Binder variants against a STAS domain-containing protein from Micrococcales

Target sequence: MGLIEQAEATGGIDVVSSGGRTCVRMWGEVDGGLRDQASASMALALATTDPVVVDATDVRFIDSSGLAFILQLHLAAAESGQAVTLRDPNRAVLELLEMIGMGEAIVLEHVAPADRPAAS

Starting minibinder sequence: PSFAERLRELIRRRGRQILAALEAGDYERAAEVLELYAGELSARGLAGPARLVRDVLGQLLDFNEFLRRRR

The two are predicted to dock like this:
Amino acid sequence: MGLIEQAEATGGIDVVSSGGRTCVRMWGEVDGGLRDQASASMALALATTDPVVVDATDVRFIDSSGLAFILQLHLAAAESGQAVTLRDPNRAVLELLEMIGMGEAIVLEHVAPADRPAAS
Amino acid sequence: PSFAERLRELIRRRGRQILAALEAGDYERAAEVLELYAGELSARGLAGPARLVRDVLGQLLDFNEFLRRRR
Repeated sequence: MGLIEQAEATGGIDVVSSGGRTCVRMWGEVDGGLRDQASASMALALATTDPVVVDATDVRFIDSSGLAFILQLHLAAAESGQAVTLRDPNRAVLELLEMIGMGEAIVLEHVAPADRPAAS
Repeated sequence: PSFAERLRELIRRRGRQILAALEAGDYERAAEVLELYAGELSARGLAGPARLVRDVLGQLLDFNEFLRRRR
């Protein structure tokens, strides 16, 4: 019984709606094993015109498949005219995104609401 | 400029080129720039990063085929 739940808890991608935005949540180890969840999440996010938040708060590891998903969602949402932000990526996620050319393109969002963004 | 500074500048420049091509829908150009970039990383002894870039490119090419078929 516990082994099945442990396998399901290694990482995940799902979608929740909140505050007029579509939140694509990612957590744990985000890799090619999540391909079905990634495809389902992308379809759900693109089924509306609501802005999309990619929530990386609980991501521990991400590989080329996870990075490709973030980039793919960014591009598909741009084609649909939907804004996309990346919420709370850790340093490792940010460094990998920079390596694939996403470091300046994706808009970052912080969990702490009191943070005031500097100009540009 | 230091080796690290030149590498960071290369990364930023190639990233801008790839994204601009992708946003313009020029996936062939994006793939060309990505291969150049992977080669530049390999030439600097950065085989791991080069492999990462190529892996992402392969998945982007598969994704592009998916988008075309959705139309």

None of these binders was made or assayed, so every structure and outcome is a prediction.

1. Gly15Tyr replaced a glycine in the binder's first helix that only grazed target Gly101. When it was introduced, the predicted complex was far weaker, and the starting sequence remained the working design. No reliable bound pose emerged, possibly because a large ring did not fit so close to the target's loop.

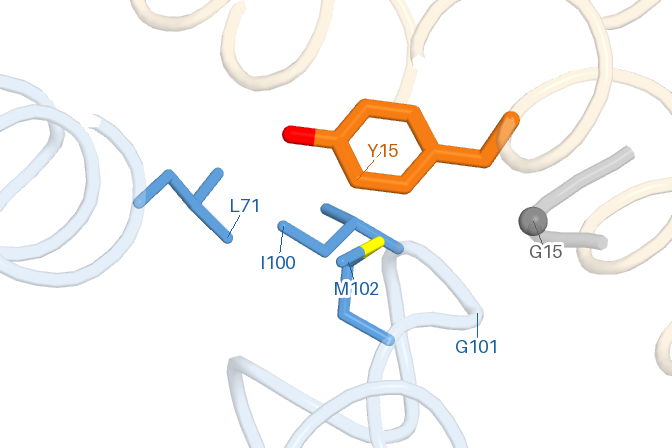
Gly15Tyr, with the old residue in gray, the new one in orange, and target Leu71, Ile100, Gly101 and Met102 in blue. Each close-up shows one of several predicted models, with close polar atoms joined by dashes; only those that persist from model to model count as bonds in the text.

2. Tyr37Arg changed a second-helix residue that hydrogen-bonded to the backbone of target Met99. In silico, the edit lowered affinity sharply, and it was dropped. The binder could not be placed with confidence. A positive charge may have been costly beside this largely nonpolar stretch of the target.

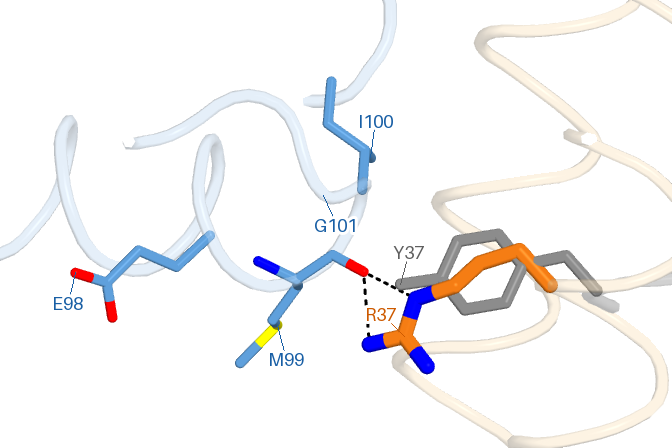
Tyr37Arg beside target Glu98, Met99, Ile100 and Gly101.

3. Leu52Pro and Leu60Ser were made together. Leu52, in the third helix, had rested against target Ser64, Leu67, Met99 and Ile100, and Leu60, in the following loop, against target Leu71 and Gln72. With both edits, the binder's predicted hold loosened greatly, and neither was kept. There was no trustworthy pose. Proline could have disrupted the helix and serine could have removed nonpolar contact, but their effects were not separated.

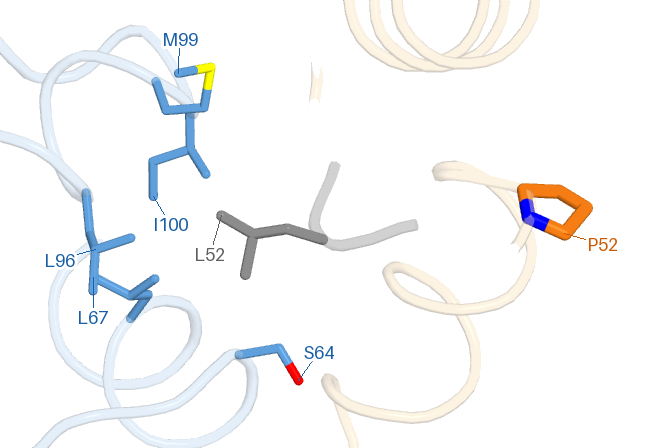
Leu52Pro, with the variant laid onto the earlier pose, near target Ser64, Leu67, Leu96, Met99 and Ile100.

4. Leu52Thr changed only the leucine lying against target Ser64, Leu67, Met99 and Ile100. It left the modelled hold looser than the working design's and was discarded. Thr52 reached only Met99, while binder Val56 lost target Ala68 and binder Arg71 lost its salt bridge to target Glu79. Threonine was probably too short and polar to fill the leucine's place.

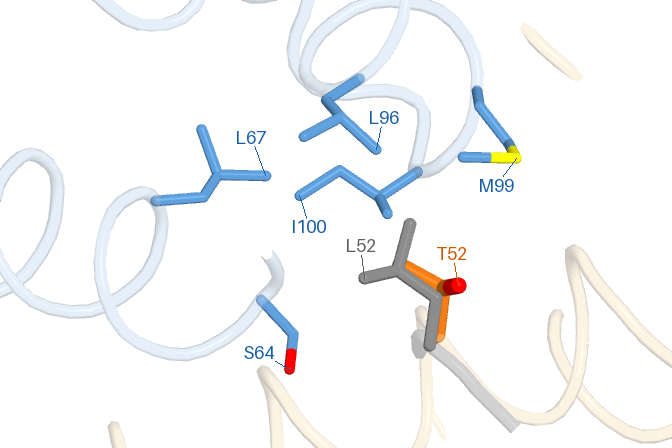
Leu52Thr with target Ser64, Leu67, Leu96, Met99 and Ile100.

5. Gly15Thr and Phe63Ser altered the glycine near target Gly101 and a fourth-helix ring that lay against target Met42 and Gln72. The pair yielded a binder predicted to grip less firmly than the working design, and was dropped. Thr15 touched target Gly101 and Met102 and hydrogen-bonded to the Gly101 backbone, whereas Ser63 scarcely reached Gln72. Losing the ring may have outweighed the gains, though neither edit was tried alone.

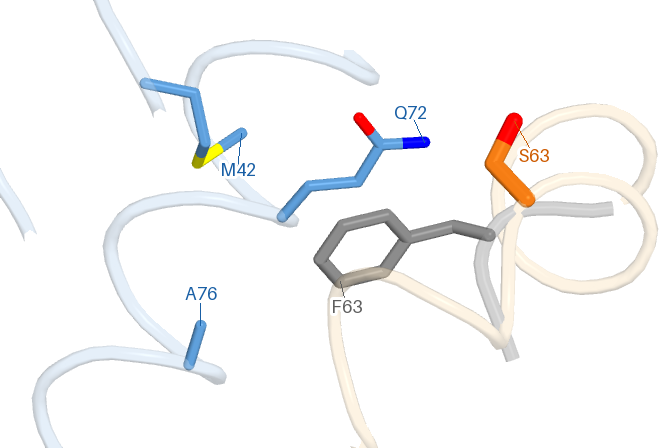
Phe63Ser with target Met42, Gln72 and Ala76.

6. Gln59Met replaced a third-helix glutamine that touched target Ser65 and Ala68, hydrogen-bonded to Ser65 and made a backbone hydrogen bond with target Gln72. The bottom line was essentially unaffected predicted binding, so Gln59 stayed. Met59 lay against target Ser64, Ser65 and Ala68, and binder Arg71 lost its salt bridge. Added packing may have offset the missing polar bonds.

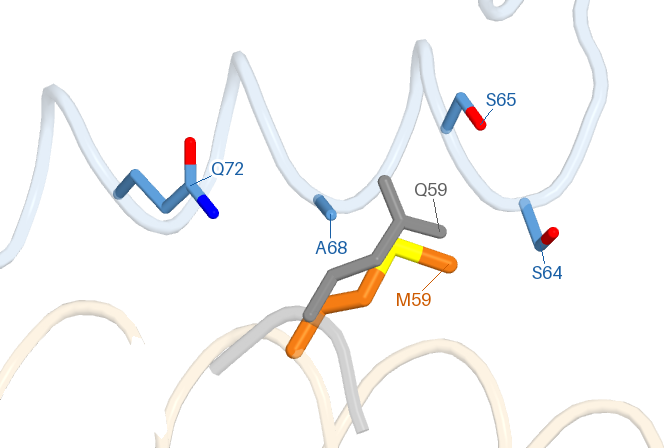
Gln59Met with target Ser64, Ser65, Ala68 and Gln72.

7. Gly25Lys changed a binder loop residue that had no lasting contact with the target. When it was introduced, the computed complex was about as tight as before, and the edit was not carried forward. Lys25 formed a salt bridge with target Glu79 while binder Arg71 lost its own, so one bridge apparently just replaced another.

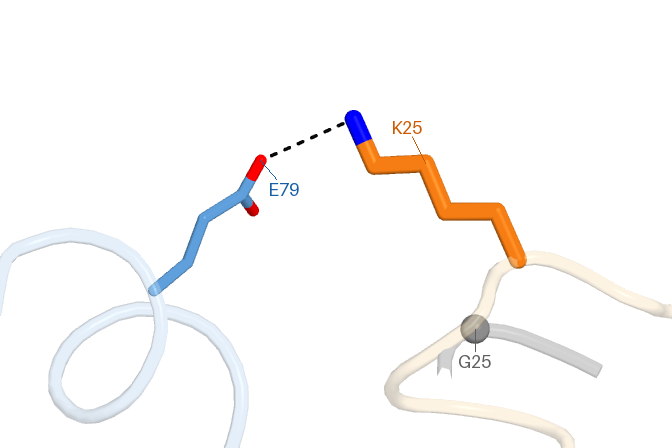
Gly25Lys with target Glu79.

8. Arg71Glu reversed the charge of the binder's last residue, which had paired with target Glu79. In silico, affinity hardly moved, and Arg71 was retained. Glu71 made no stable contact, while binder Leu19 picked up target Leu75. A bridge from a presumably mobile chain end may have been worth little.

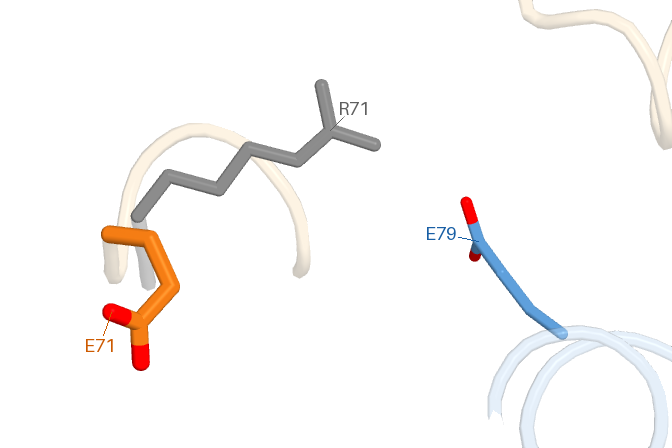
Arg71Glu with target Glu79.

9. Leu57Tyr replaced a third-helix leucine that did not consistently touch the target. With this edit, the binder's predicted hold tightened, and the variant became the working design. Tyr57 settled against target Ile100 and Met102 and hydrogen-bonded to the Ile100 backbone. Binder Leu60 gained target Leu75, and binder Arg71 lost its bridge to target Glu79. Tyrosine probably spanned a gap that leucine could not, offering a ring to the nonpolar side chains and a hydroxyl to the backbone.

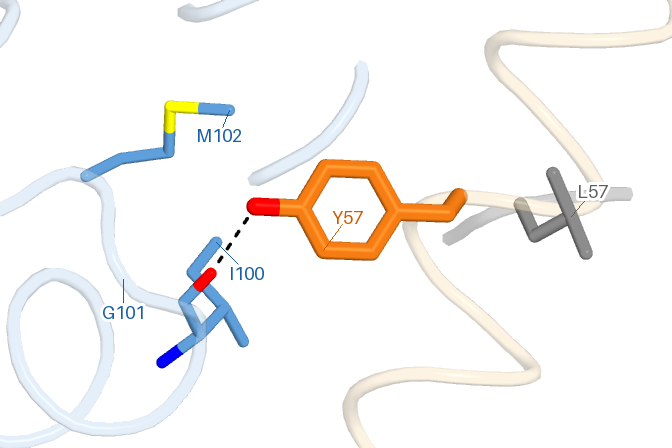
Leu57Tyr with target Ile100, Gly101 and Met102.

10. Glu5Tyr changed an early first-helix residue with no regular target partner. It left the predicted hold much as it was and was not kept. Tyr5 found no partner either, which suggested that the position lay outside the interface.

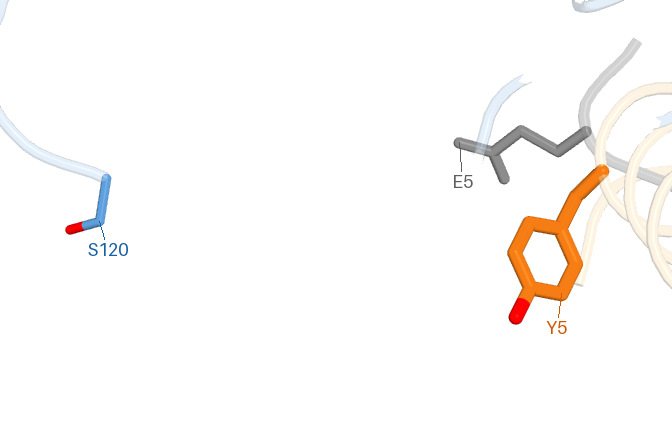
Glu5Tyr with target Ser120.

11. Arg12Lys exchanged a first-helix arginine that lay against target Glu104 and formed a salt bridge with it. It yielded a binder expected to grip about as firmly as the working design, so Arg12 stayed. Lys12 preserved both interactions, and either positive side chain seemed to serve.

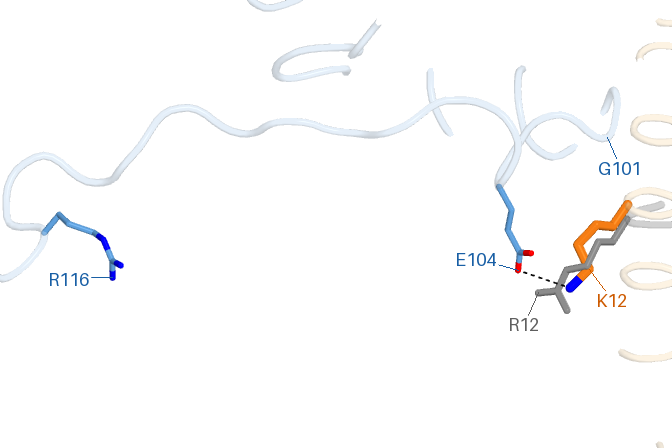
Arg12Lys with target Gly101, Glu104 and Arg116.

12. Asn64Gly removed a fourth-helix side chain that only brushed target Leu75. On balance, predicted binding was unaffected, and the edit was set aside. Gly64 made no persistent contact, and so light a touch had probably contributed little.

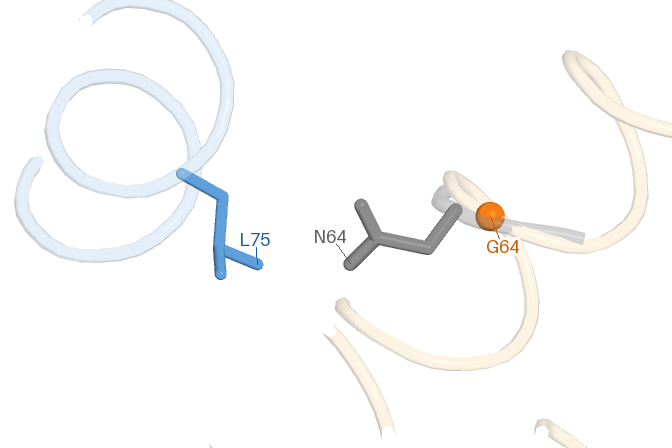
Asn64Gly with target Leu75.

13. Glu5Lys and Pro49Glu were combined. Glu5 had no stable target contact, and Pro49, in the third helix, leaned on target Met99. When both were introduced, the modelled complex was not appreciably tighter or weaker, and neither was adopted. Lys5 stayed unengaged and Glu49 still met Met99, so that contact did not appear to require proline.

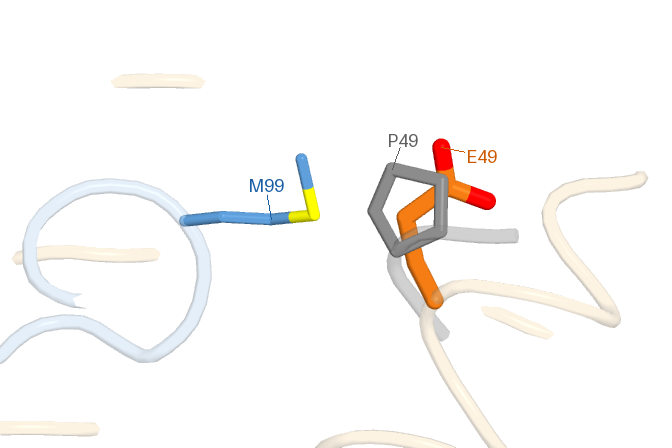
Pro49Glu with target Met99.

14. Gly25Lys was tried again, now alongside Tyr57, with the loop glycine still lacking a target partner. In silico, it raised affinity, and it joined the working design. Lys25 again bridged to target Glu79. Binder Arg71 had already let go of that glutamate in variant 9, so the bridge was now a net addition, which may explain the difference from variant 7.

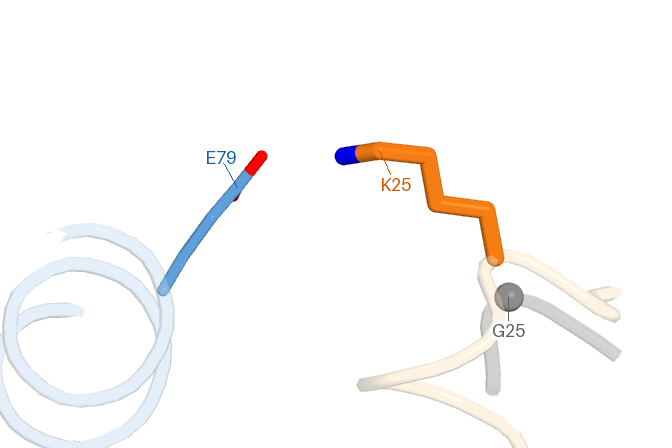
Gly25Lys shown beside target Glu79.

15. Ser42Glu, in the second helix, and Leu61Pro, at the start of the fourth, changed two residues without steady target contacts. With the pair, the computed hold tightened, and both were carried forward. Glu42 remained unengaged, while Pro61 rested against target Gln72. Binder Arg16 gained packing against target Glu104, although binder Tyr37 lost contacts with target Ile100 and Gly101, and binder Leu60 lost target Ala68. Proline often suits the start of a helix and may have positioned this one favorably, but this variant could not apportion the gain.

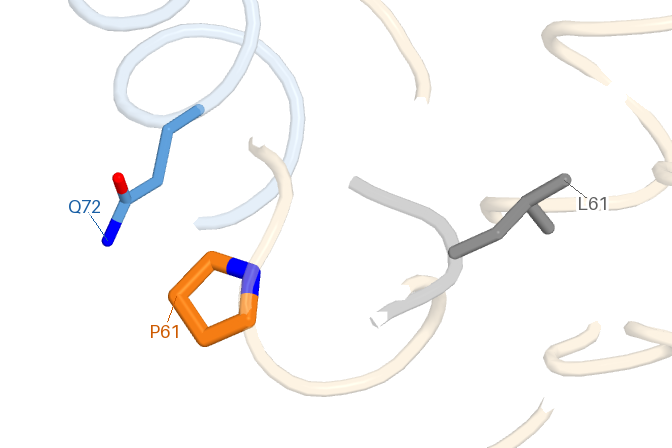
Leu61Pro near target Gln72, with the old binder laid onto the new pose.

16. Tyr37Val replaced the second-helix tyrosine that hydrogen-bonded to the backbone of target Met99. It left the predicted hold about where it was, and Tyr37 stayed. Val37 had no lasting contact. Binder Leu52 gained target Met99, binder Leu19 lost target Met102, and binder Arg12 switched its bridge from target Glu104 to Glu98. The hydrogen bond seemed dispensable here, suggesting that variant 2 had suffered more from adding arginine than from losing tyrosine.

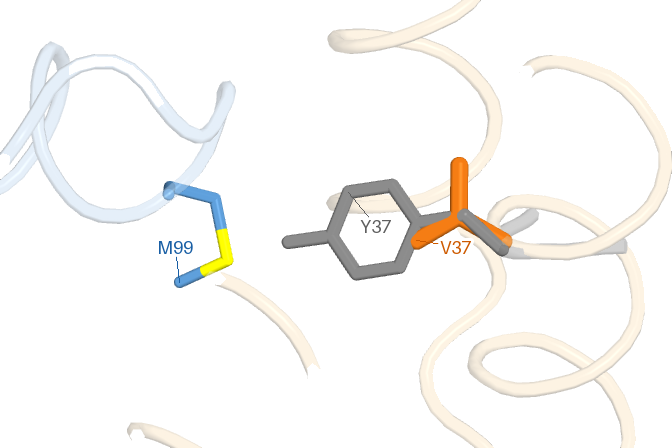
Tyr37Val with target Met99.

17. Pro61Ile replaced the proline that rested against target Gln72. It yielded a binder modelled to grip less firmly than the working design, so Pro61 stayed. Ile61 made no stable contact. Despite some gains elsewhere, binder Ile11, Arg16 and Leu60 lost packing against target Met99, Glu104 and Leu75, respectively. Since Glu42 was unchanged, this supported a role for proline itself, perhaps in fixing a backbone shape that neither leucine nor isoleucine maintained.

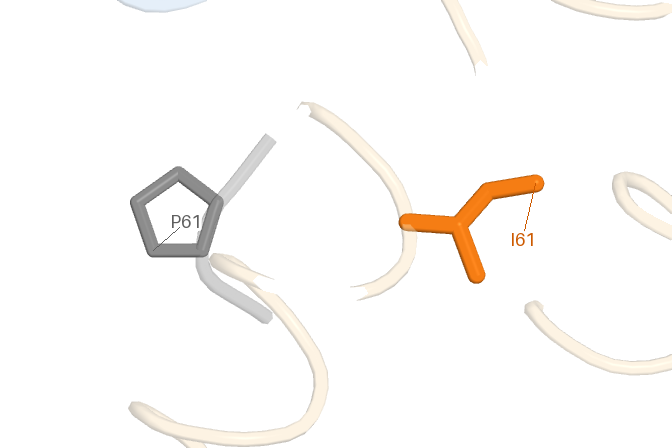
Pro61Ile, with the old binder laid onto the new pose and no target residue near enough to draw.

18. Arg16Lys changed a first-helix arginine that lay along target Glu104 and formed a salt bridge with it. The bottom line was little change in predicted binding, and Arg16 was retained. Lys16 only skimmed target Gly101 and Glu104. Binder Arg12 also paired with that glutamate, which may have made a second bridge expendable.

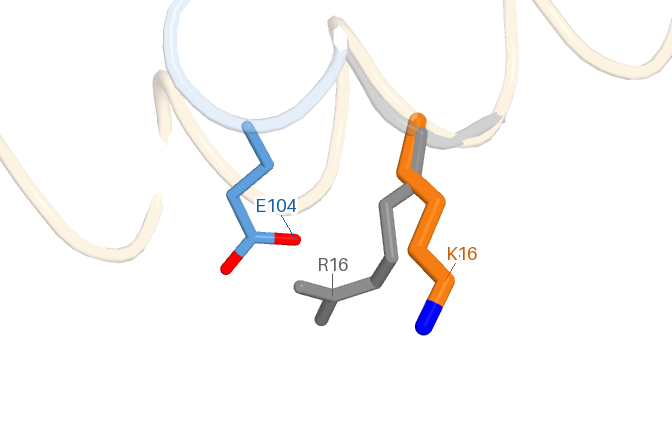
Arg16Lys with target Glu104.

The best design overall was variant 15, carrying Gly25Lys, Ser42Glu, Leu57Tyr and Leu61Pro. It was predicted to bind far better than the start, and its interface was modelled with confidence.

Final sequence: PSFAERLRELIRRRGRQILAALEAKDYERAAEVLELYAGELEARGLAGPARLVRDVYGQLPDFNEFLRRRR

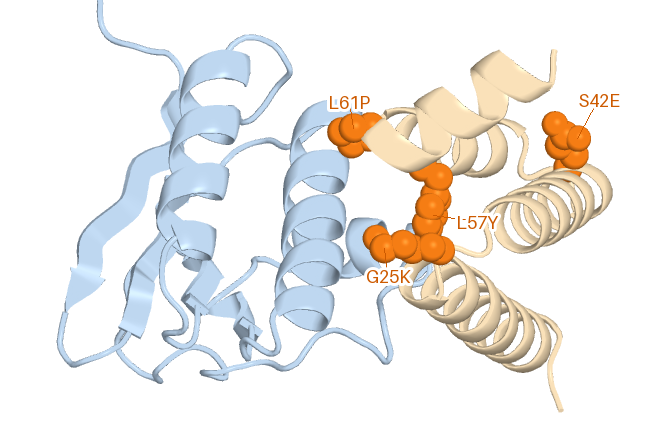
The whole final complex, with the target pale blue, the binder pale orange and the side chains that differ from the start as orange spheres.

For this target, the predictions favored a nonpolar core of binder Leu52, Val53, Val56, Tyr57 and Leu60, covering target Leu67, Ala68, Leu71, Leu75 and Ile100. Position 52 did best with leucine, and position 57 with a tyrosine that could both pack and hydrogen-bond to the target backbone. Around that core, binder Ile11, Leu41 and Pro49 met target Met99, while binder Leu19 and Leu22 met target Met102 and Leu75. Proline was preferred at binder position 61, beside target Gln72. Positive side chains suited the acidic edges, with binder Lys25 facing target Glu79 and binder Arg12 and Arg16 facing target Glu104. Binder positions 5, 49, 59, 64 and 71 tolerated the replacements tried.

The predictions argued against tyrosine at binder position 15, arginine at 37, threonine at 52 and isoleucine at 61. They also disfavored Leu52Pro with Leu60Ser, and Gly15Thr with Phe63Ser, though those edits were judged only as pairs.